# A two-helix minibinder against an archaeal PBS lyase

A lone cysteine marked the binding site on this archaeal PBS lyase, set in a helical surface of histidines, acids and nonpolar side chains. All structures and outcomes described here were computed, and none was tested by experiment.

Target sequence: MIKIPDHSGDFETLERMEWAFSKGELAYFQKVLDEKPSIVLRTHAVCMLADMKSEAAVPLLAGALQEDPSPLVRHEAAFALGQLEFKSAVPSLLQAMANDVSVLVRHESAVALGSIGDERAREGLIARLSDSDEDVRLSAEVALADLDFLQKLKSRTEAIPASESP

Starting binder: MNMMEKKKAKRDELHEEIKKAVKKAILEGLGDSNEDELIELVKKNHKIMDKAIVKLIKENAEKEAREEQ

The two are predicted to dock like this:
Amino acid sequence: MIKIPDHSGDFETLERMEWAFSKGELAYFQKVLDEKPSIVLRTHAVCMLADMKSEAAVPLLAGALQEDPSPLVRHEAAFALGQLEFKSAVPSLLQAMANDVSVLVRHESAVALGSIGDERAREGLIARLSDSDEDVRLSAEVALADLDFLQKLKSRTEAIPASESP
Amino acid sequence: MNMMEKKKAKRDELHEEIKKAVKKAILEGLGDSNEDELIELVKKNHKIMDKAIVKLIKENAEKEAREEQ
């Protein structure tokens, strides 16, 4: 049997999400991520949370990264956290980078940590240089290069010798 | 432009592409049946991003080597 789309249900949820976005209503996005409607709706919710450009979205995205059953949704949550660049996302990204079964999620978590540029990620990124997957290893190298670049800029602007720690 | 700013601009472009594809899937009533297609788009974007980043890193390393002499 051909699957008949439930256009009226998904379309209504999309419109409600767009209304919630225009009002900055985070509670509705949390409801969407908790109730787990279709994957495409959850993915769109994650994209809209990134567009809020607010640190208040980080807990919702971190929850999706850790708990959503879809690797697509988890990947987009990591991507969104990297776009937001708030350091409060670092713990959840580190956990996903180390533990997610999906290469896509581990890869994107490493990229996001490089984008955030928090030195707390360095030890975890070094550990990913031994990841079983080649693409994850490459993303860890790139993210470490990002951290190195940011460290170099900081040293030049401060004119004070930086301690190599950690 | 510096390397990290170029990376951010490219990531913003890829974000808009994914957002557009996901909204289109919703409006066409595709639901969960479109997940594999969206994952393939993500994989394609990873390769595009990886190539761009590797090129930028290589270019910066060669430039710094010449300037350090």

Each design introduced mutations into the incumbent, the best binder so far, and was compared with it. Mutations were carried forward only where stated.

## 1. Positions 23 and 43

With lysine 23 to glutamate and lysine 43 to arginine, the complex was predicted to form less readily. Lys23 had formed a salt bridge with target Glu18 and rested on target Leu14 and His44; Glu23 instead set acid beside acid. Arg43 still met target Leu104, so repulsion at position 23 was the likelier cause.

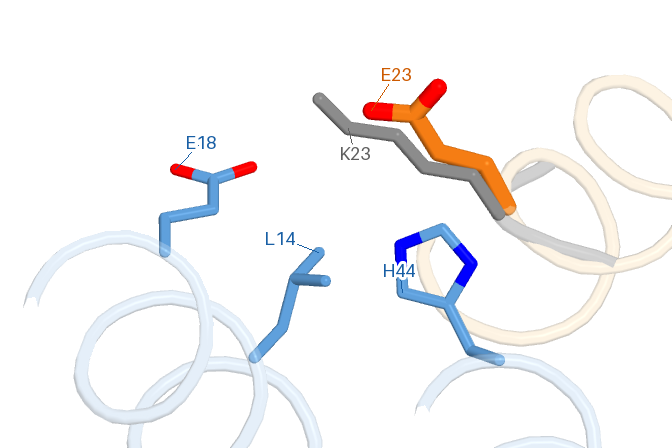
Lysine 23 to glutamate, with the old side chain gray, the new one orange, and target Leu14, Glu18 and His44 blue. In every panel, a dashed line is a polar contact in that particular model; the discussion ignores those that don't recur across predictions.

## 2. Positions 8 and 19

Changing lysine 8 to tyrosine and lysine 19 to leucine left a much weaker predicted binder. The lysines had paired with target Glu85 and Asp51, respectively, whereas their neutral replacements only grazed the surface. The costs of the two lost salt bridges could not be separated.

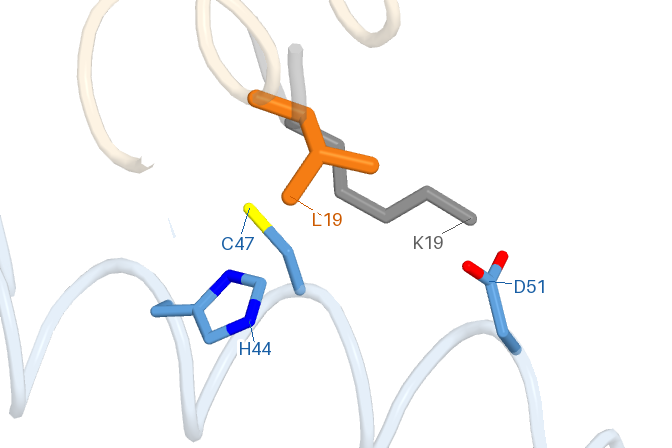
Lysine 19 to leucine, beside target His44, Cys47 and Asp51.

## 3. Positions 22 and 57

Valine 22 to glycine with isoleucine 57 to leucine made for a far worse modelled binder. Val22 had nestled against target Val40, Thr43 and His44. Glycine gave up that packing and tends to destabilize helices, which probably outweighed the new contacts of Leu57 with target Val142 and Ala145.

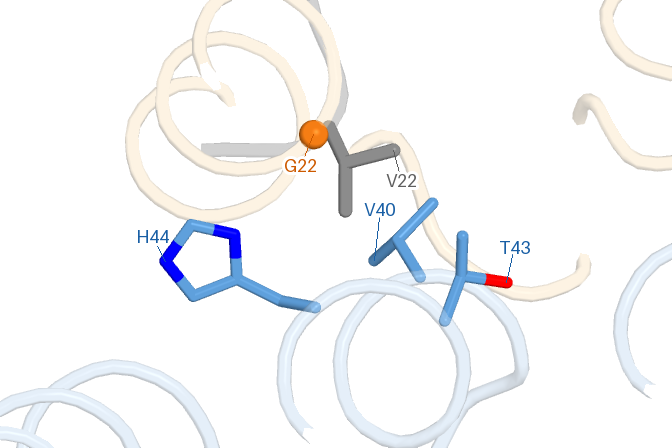
Valine 22 to glycine, beside target Val40, Thr43 and His44.

## 4. Position 32

Given aspartate 32 to phenylalanine, predicted binding dropped sharply. Asp32 had lain against target Ser38 and Ile39, hydrogen bonding to the latter's backbone. Phenylalanine could not make that bond and found no stable contact, suggesting that a polar anchor had been lost.

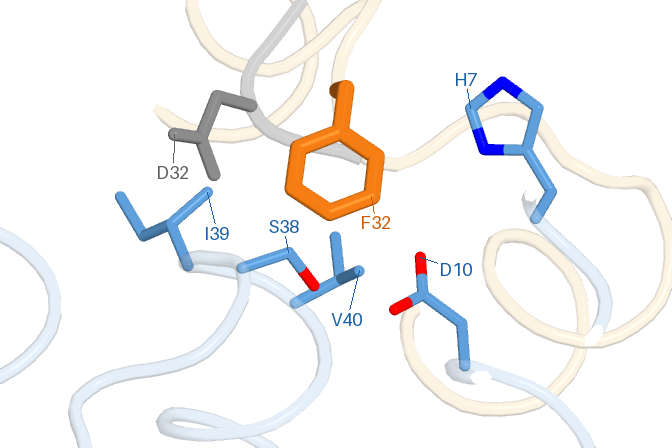
Aspartate 32 to phenylalanine, near target Ser38, Ile39 and Val40.

## 5. Positions 29 and 46

For glycine 29 to leucine with histidine 46 to tyrosine, estimated affinity fell far below the incumbent's, and no reliable bound arrangement emerged. His46 had hydrogen bonded to target His75 and Glu108, while Gly29, in the binder's loop, had brushed target Pro5. Tyrosine may have disrupted the polar network, or leucine strained the loop.

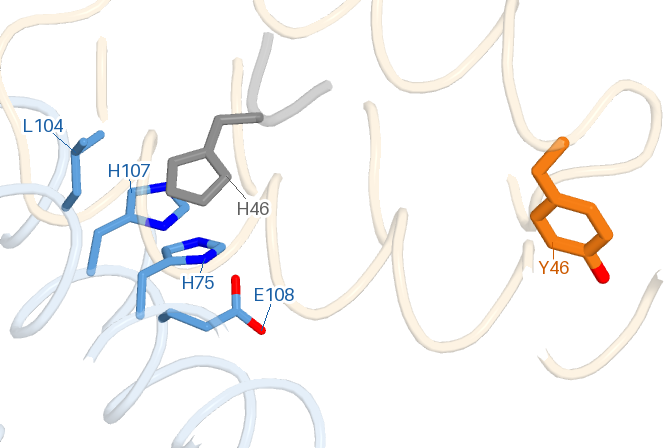
Histidine 46 to tyrosine, overlaid on the incumbent's pose, with target His75, Leu104, His107 and Glu108.

## 6. Positions 4 and 35

With methionine 4 to lysine and glutamate 35 to tryptophan, the complex was expected to form far less readily. Lys4 traded packing against target Asp146, Phe149 and Leu150 for a backbone hydrogen bond to target Ser115. Trp35 stayed on target Ile39 and Leu72 but lost the bond to target Ser70. Either mutation could have contributed.

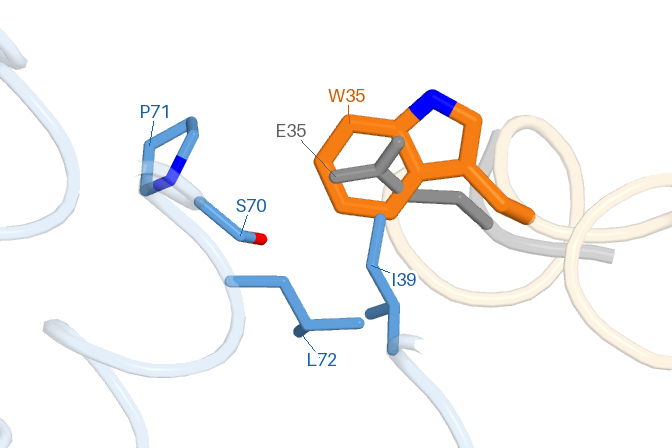
Glutamate 35 to tryptophan, beside target Ile39, Ser70, Pro71 and Leu72.

## 7. Positions 18 and 30

Changing isoleucine 18 to histidine and leucine 30 to valine left a weaker predicted binder. His18 hydrogen bonded to target Glu76, where isoleucine had packed, and Val30 merely skimmed target Val40. Binder His15 also lost hold of target Gln83. The new bond perhaps did not repay the cost of burying a polar ring.

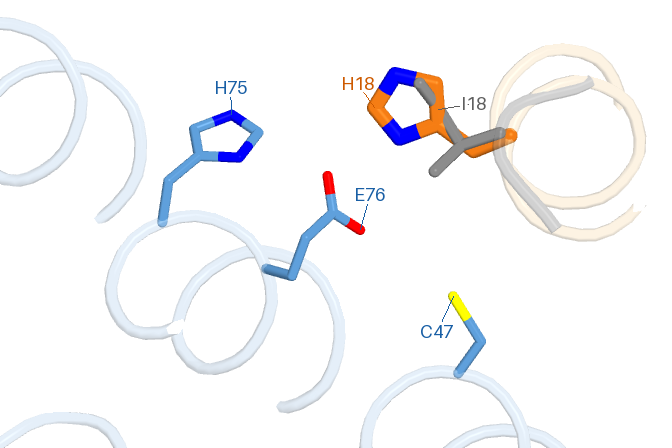
Isoleucine 18 to histidine, beside target Cys47, His75 and Glu76.

## 8. Position 32

Aspartate 32 to asparagine made for a worse modelled binder. The amide kept the backbone hydrogen bond to target Ile39 but no longer rested on target Ser38. Because Ile39 begins a target helix, where negative charge is generally favored, aspartate's charge plausibly mattered too.

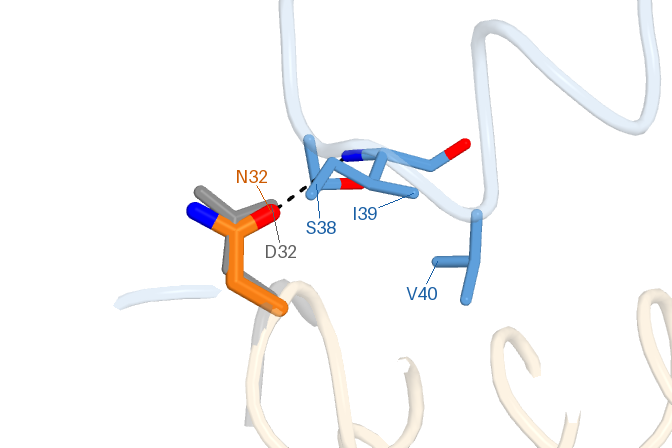
Aspartate 32 to asparagine, beside target Ser38, Ile39 and Val40.

## 9. Position 26

Given isoleucine 26 to tryptophan, predicted binding dropped steeply, and the binder could not be placed with confidence. Ile26 had fitted among target Asp10, Leu14, Val40, Leu41 and His44. This largely nonpolar hollow was probably too small for an indole ring.

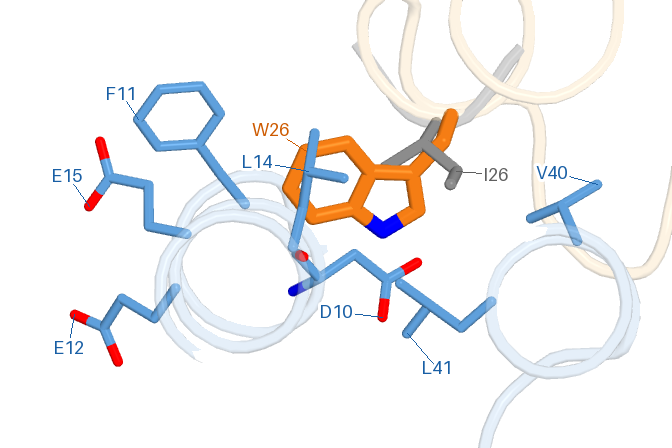
Isoleucine 26 to tryptophan, overlaid on the incumbent's pose, near target Asp10, Leu14, Val40 and Leu41.

## 10. Positions 4 and 34

For methionine 4 to tryptophan with asparagine 34 to alanine, estimated affinity exceeded the incumbent's. Trp4 kept methionine's contacts with target Asp146, Phe149 and Leu150 and added target Ser115. Ala34 only grazed target Val40, where asparagine had made no lasting contact. The broader ring seemed the likelier contributor, though it was not tested alone. Both mutations were carried forward.

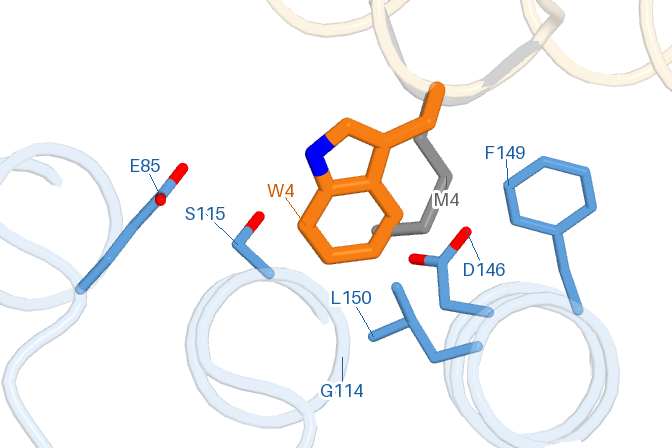
Methionine 4 to tryptophan, among target Ser115, Asp146, Phe149 and Leu150.

## 11. Position 18

With isoleucine 18 to phenylalanine, the complex was predicted to form more readily. In the incumbent, Ile18 had scarcely reached target Cys47 and Glu76; Phe18 pressed against target Thr43, Leu72 and Glu76, apparently filling spare room. Binder His15 shifted its hydrogen bonding from target Asp51 and Gln83 to Glu76. This design became the incumbent.

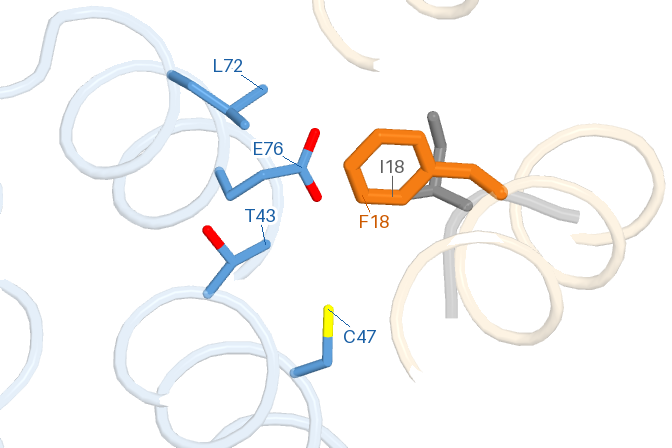
Isoleucine 18 to phenylalanine, among target Thr43, Cys47, Leu72 and Glu76.

## 12. Positions 27 and 50

Changing leucine 27 to phenylalanine and aspartate 50 to glutamate left predicted binding about equally good. Phe27 firmed up faint contacts with target Phe11 and Leu14. Glu50 reached target Leu138 but approached the like charge of target Asp135, so gains and costs may have cancelled. The incumbent stayed.

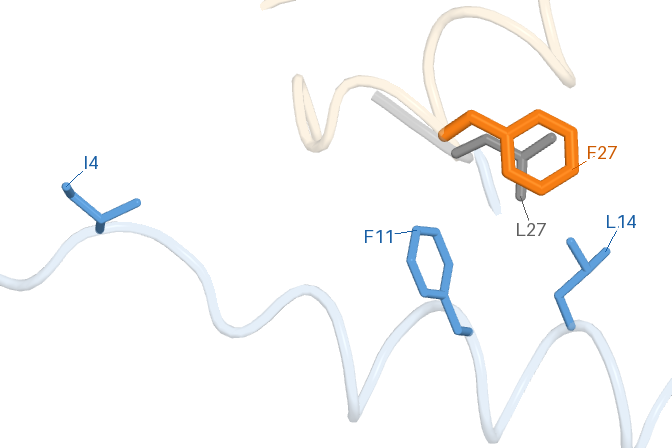
Leucine 27 to phenylalanine, beside target Ile4, Phe11 and Leu14.

## 13. Positions 18 and 26

Phenylalanine 18 to arginine with isoleucine 26 to arginine made for a worse modelled binder. Arg18 exchanged the ring's packing for a salt bridge with target Glu76, and Arg26 kept only target Leu14 from isoleucine's hollow. The ion pair apparently could not make up for the lost nonpolar contact.

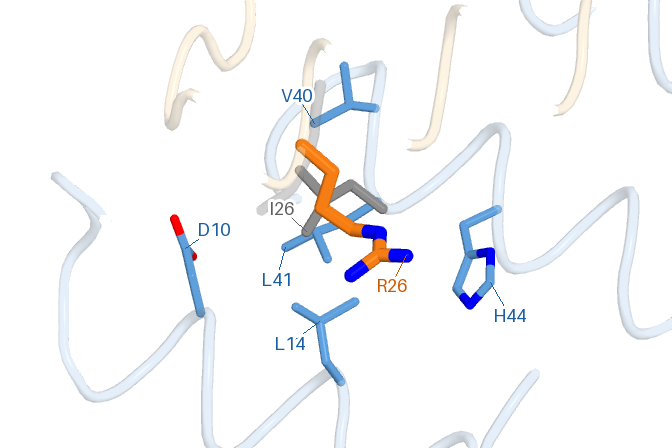
Isoleucine 26 to arginine, near target Leu14, Val40, Leu41 and His44.

## 14. Positions 12 and 60

Given aspartate 12 to glutamate and asparagine 60 to glutamine, predicted binding stayed about level. Glu12 lost aspartate's hydrogen bond to target Gln83, suggesting that the bond was worth little. Neither residue at position 60 engaged the target consistently.

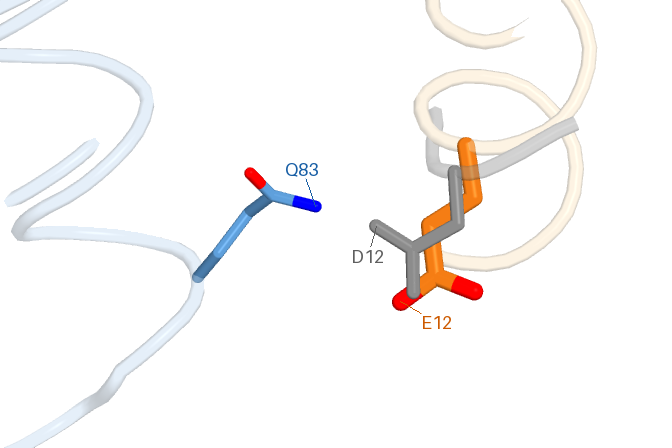
Aspartate 12 to glutamate, beside target Gln83.

## 15. Position 35

For glutamate 35 to lysine, estimated affinity was close to the incumbent's. Lys35 kept contact with target Ile39 but gave up target Leu72 and the bond to Ser70. Tolerance of a reversed charge implied that the loss in design 6 owed more to Lys4 or tryptophan's bulk than to that bond.

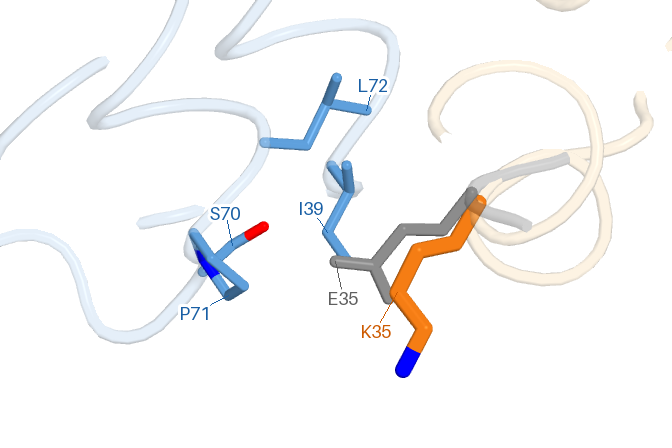
Glutamate 35 to lysine, beside target Ile39, Ser70, Pro71 and Leu72.

## 16. Positions 22 and 35

With valine 22 to arginine and glutamate 35 to leucine, the complex was expected to form far less readily. Arg22 added contacts, including a salt bridge with target Glu76, but binder Phe18 lost target Thr43 and Leu72. Leu35, like the tolerated lysine, retained only target Ile39, so crowding by arginine seemed the likelier explanation.

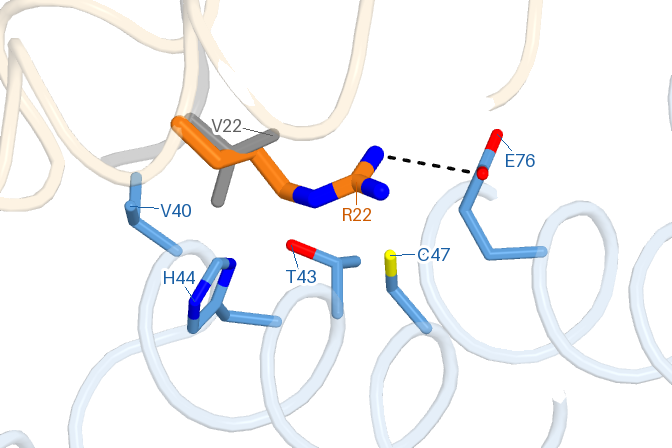
Valine 22 to arginine, among target Val40, Thr43, His44, Cys47 and Glu76.

## 17. Positions 4 and 19

Changing tryptophan 4 to arginine and lysine 19 to glutamate left a binder of similar predicted strength. Unlike lysine earlier, Arg4 preserved packing on target Asp146, Phe149 and Leu150. It also paired with that aspartate and bonded to the backbone of target Gly114 and Ser115. Glu19 turned a salt bridge with target Asp51 into repulsion. Either the effects offset each other or both were small.

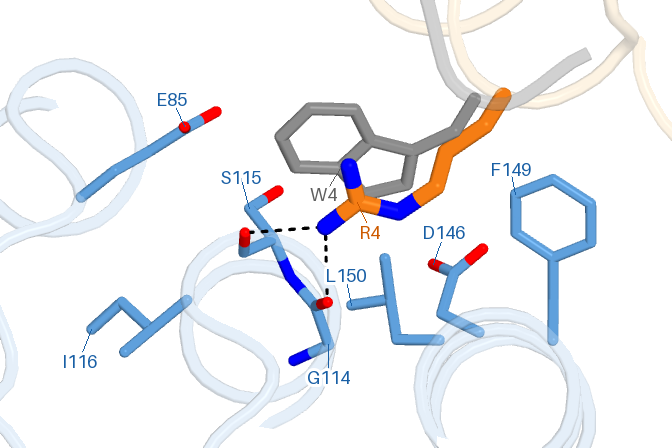
Tryptophan 4 to arginine, among target Gly114, Ser115, Asp146, Phe149 and Leu150.

## 18. Positions 11 and 53

Arginine 11 to leucine with isoleucine 53 to serine made for a better modelled binder, and both were kept. Leu11 still lay on target Phe79 and Val111, without arginine's salt bridge to target Glu108, while Ser53 still met target Val142. Binder Trp4 and Asp50 gained hydrogen bonds to the target's Gly114 backbone and His107, respectively. Leucine may have suited its nonpolar neighbors better, but neither mutation was isolated.

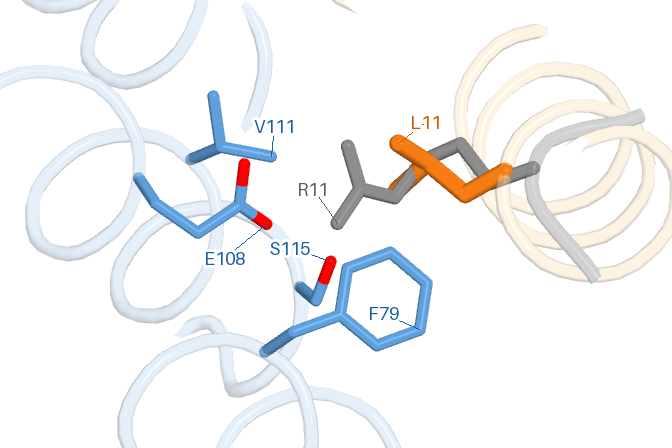
Arginine 11 to leucine, beside target Phe79, Glu108, Val111 and Ser115.

## What the target favored

Design 18 was the best overall, with predicted binding far better than the start's. It carried Trp4, Leu11, Phe18, Ala34 and Ser53.

Final binder: MNMWEKKKAKLDELHEEFKKAVKKAILEGLGDSAEDELIELVKKNHKIMDKASVKLIKENAEKEAREEQ

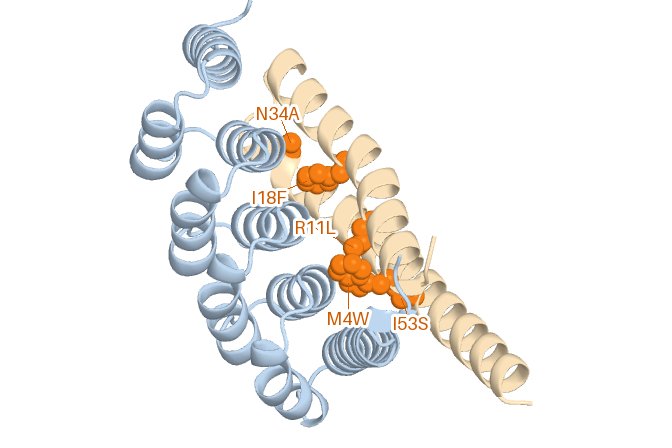
The final complex, with the target pale blue, the binder pale orange and side chains that differ from the start as orange spheres.

Along the binder's first helix, the predictions favored nonpolar side chains sized to their sites: phenylalanine at 18, compact valine at 22, isoleucine at 26 and, less certainly, leucine at 11. Position 4 suited a large side chain, tryptophan or possibly arginine, lying against target Phe149 and Leu150. Among polar residues, binder Asp32 had the clearest support. Paired mutations also suggested keeping binder His46 by target His75 and Glu108, and binder Lys8 and Lys23 opposite target acids. Binder positions 12, 27, 35, 50 and 60 allowed some variation.

The predictions disfavored designs with tryptophan or arginine at 26, glycine or arginine at 22, histidine or arginine at 18, a neutral residue at 32, or an acid at 23. New hydrogen bonds and salt bridges generally did not compensate when close packing was given up.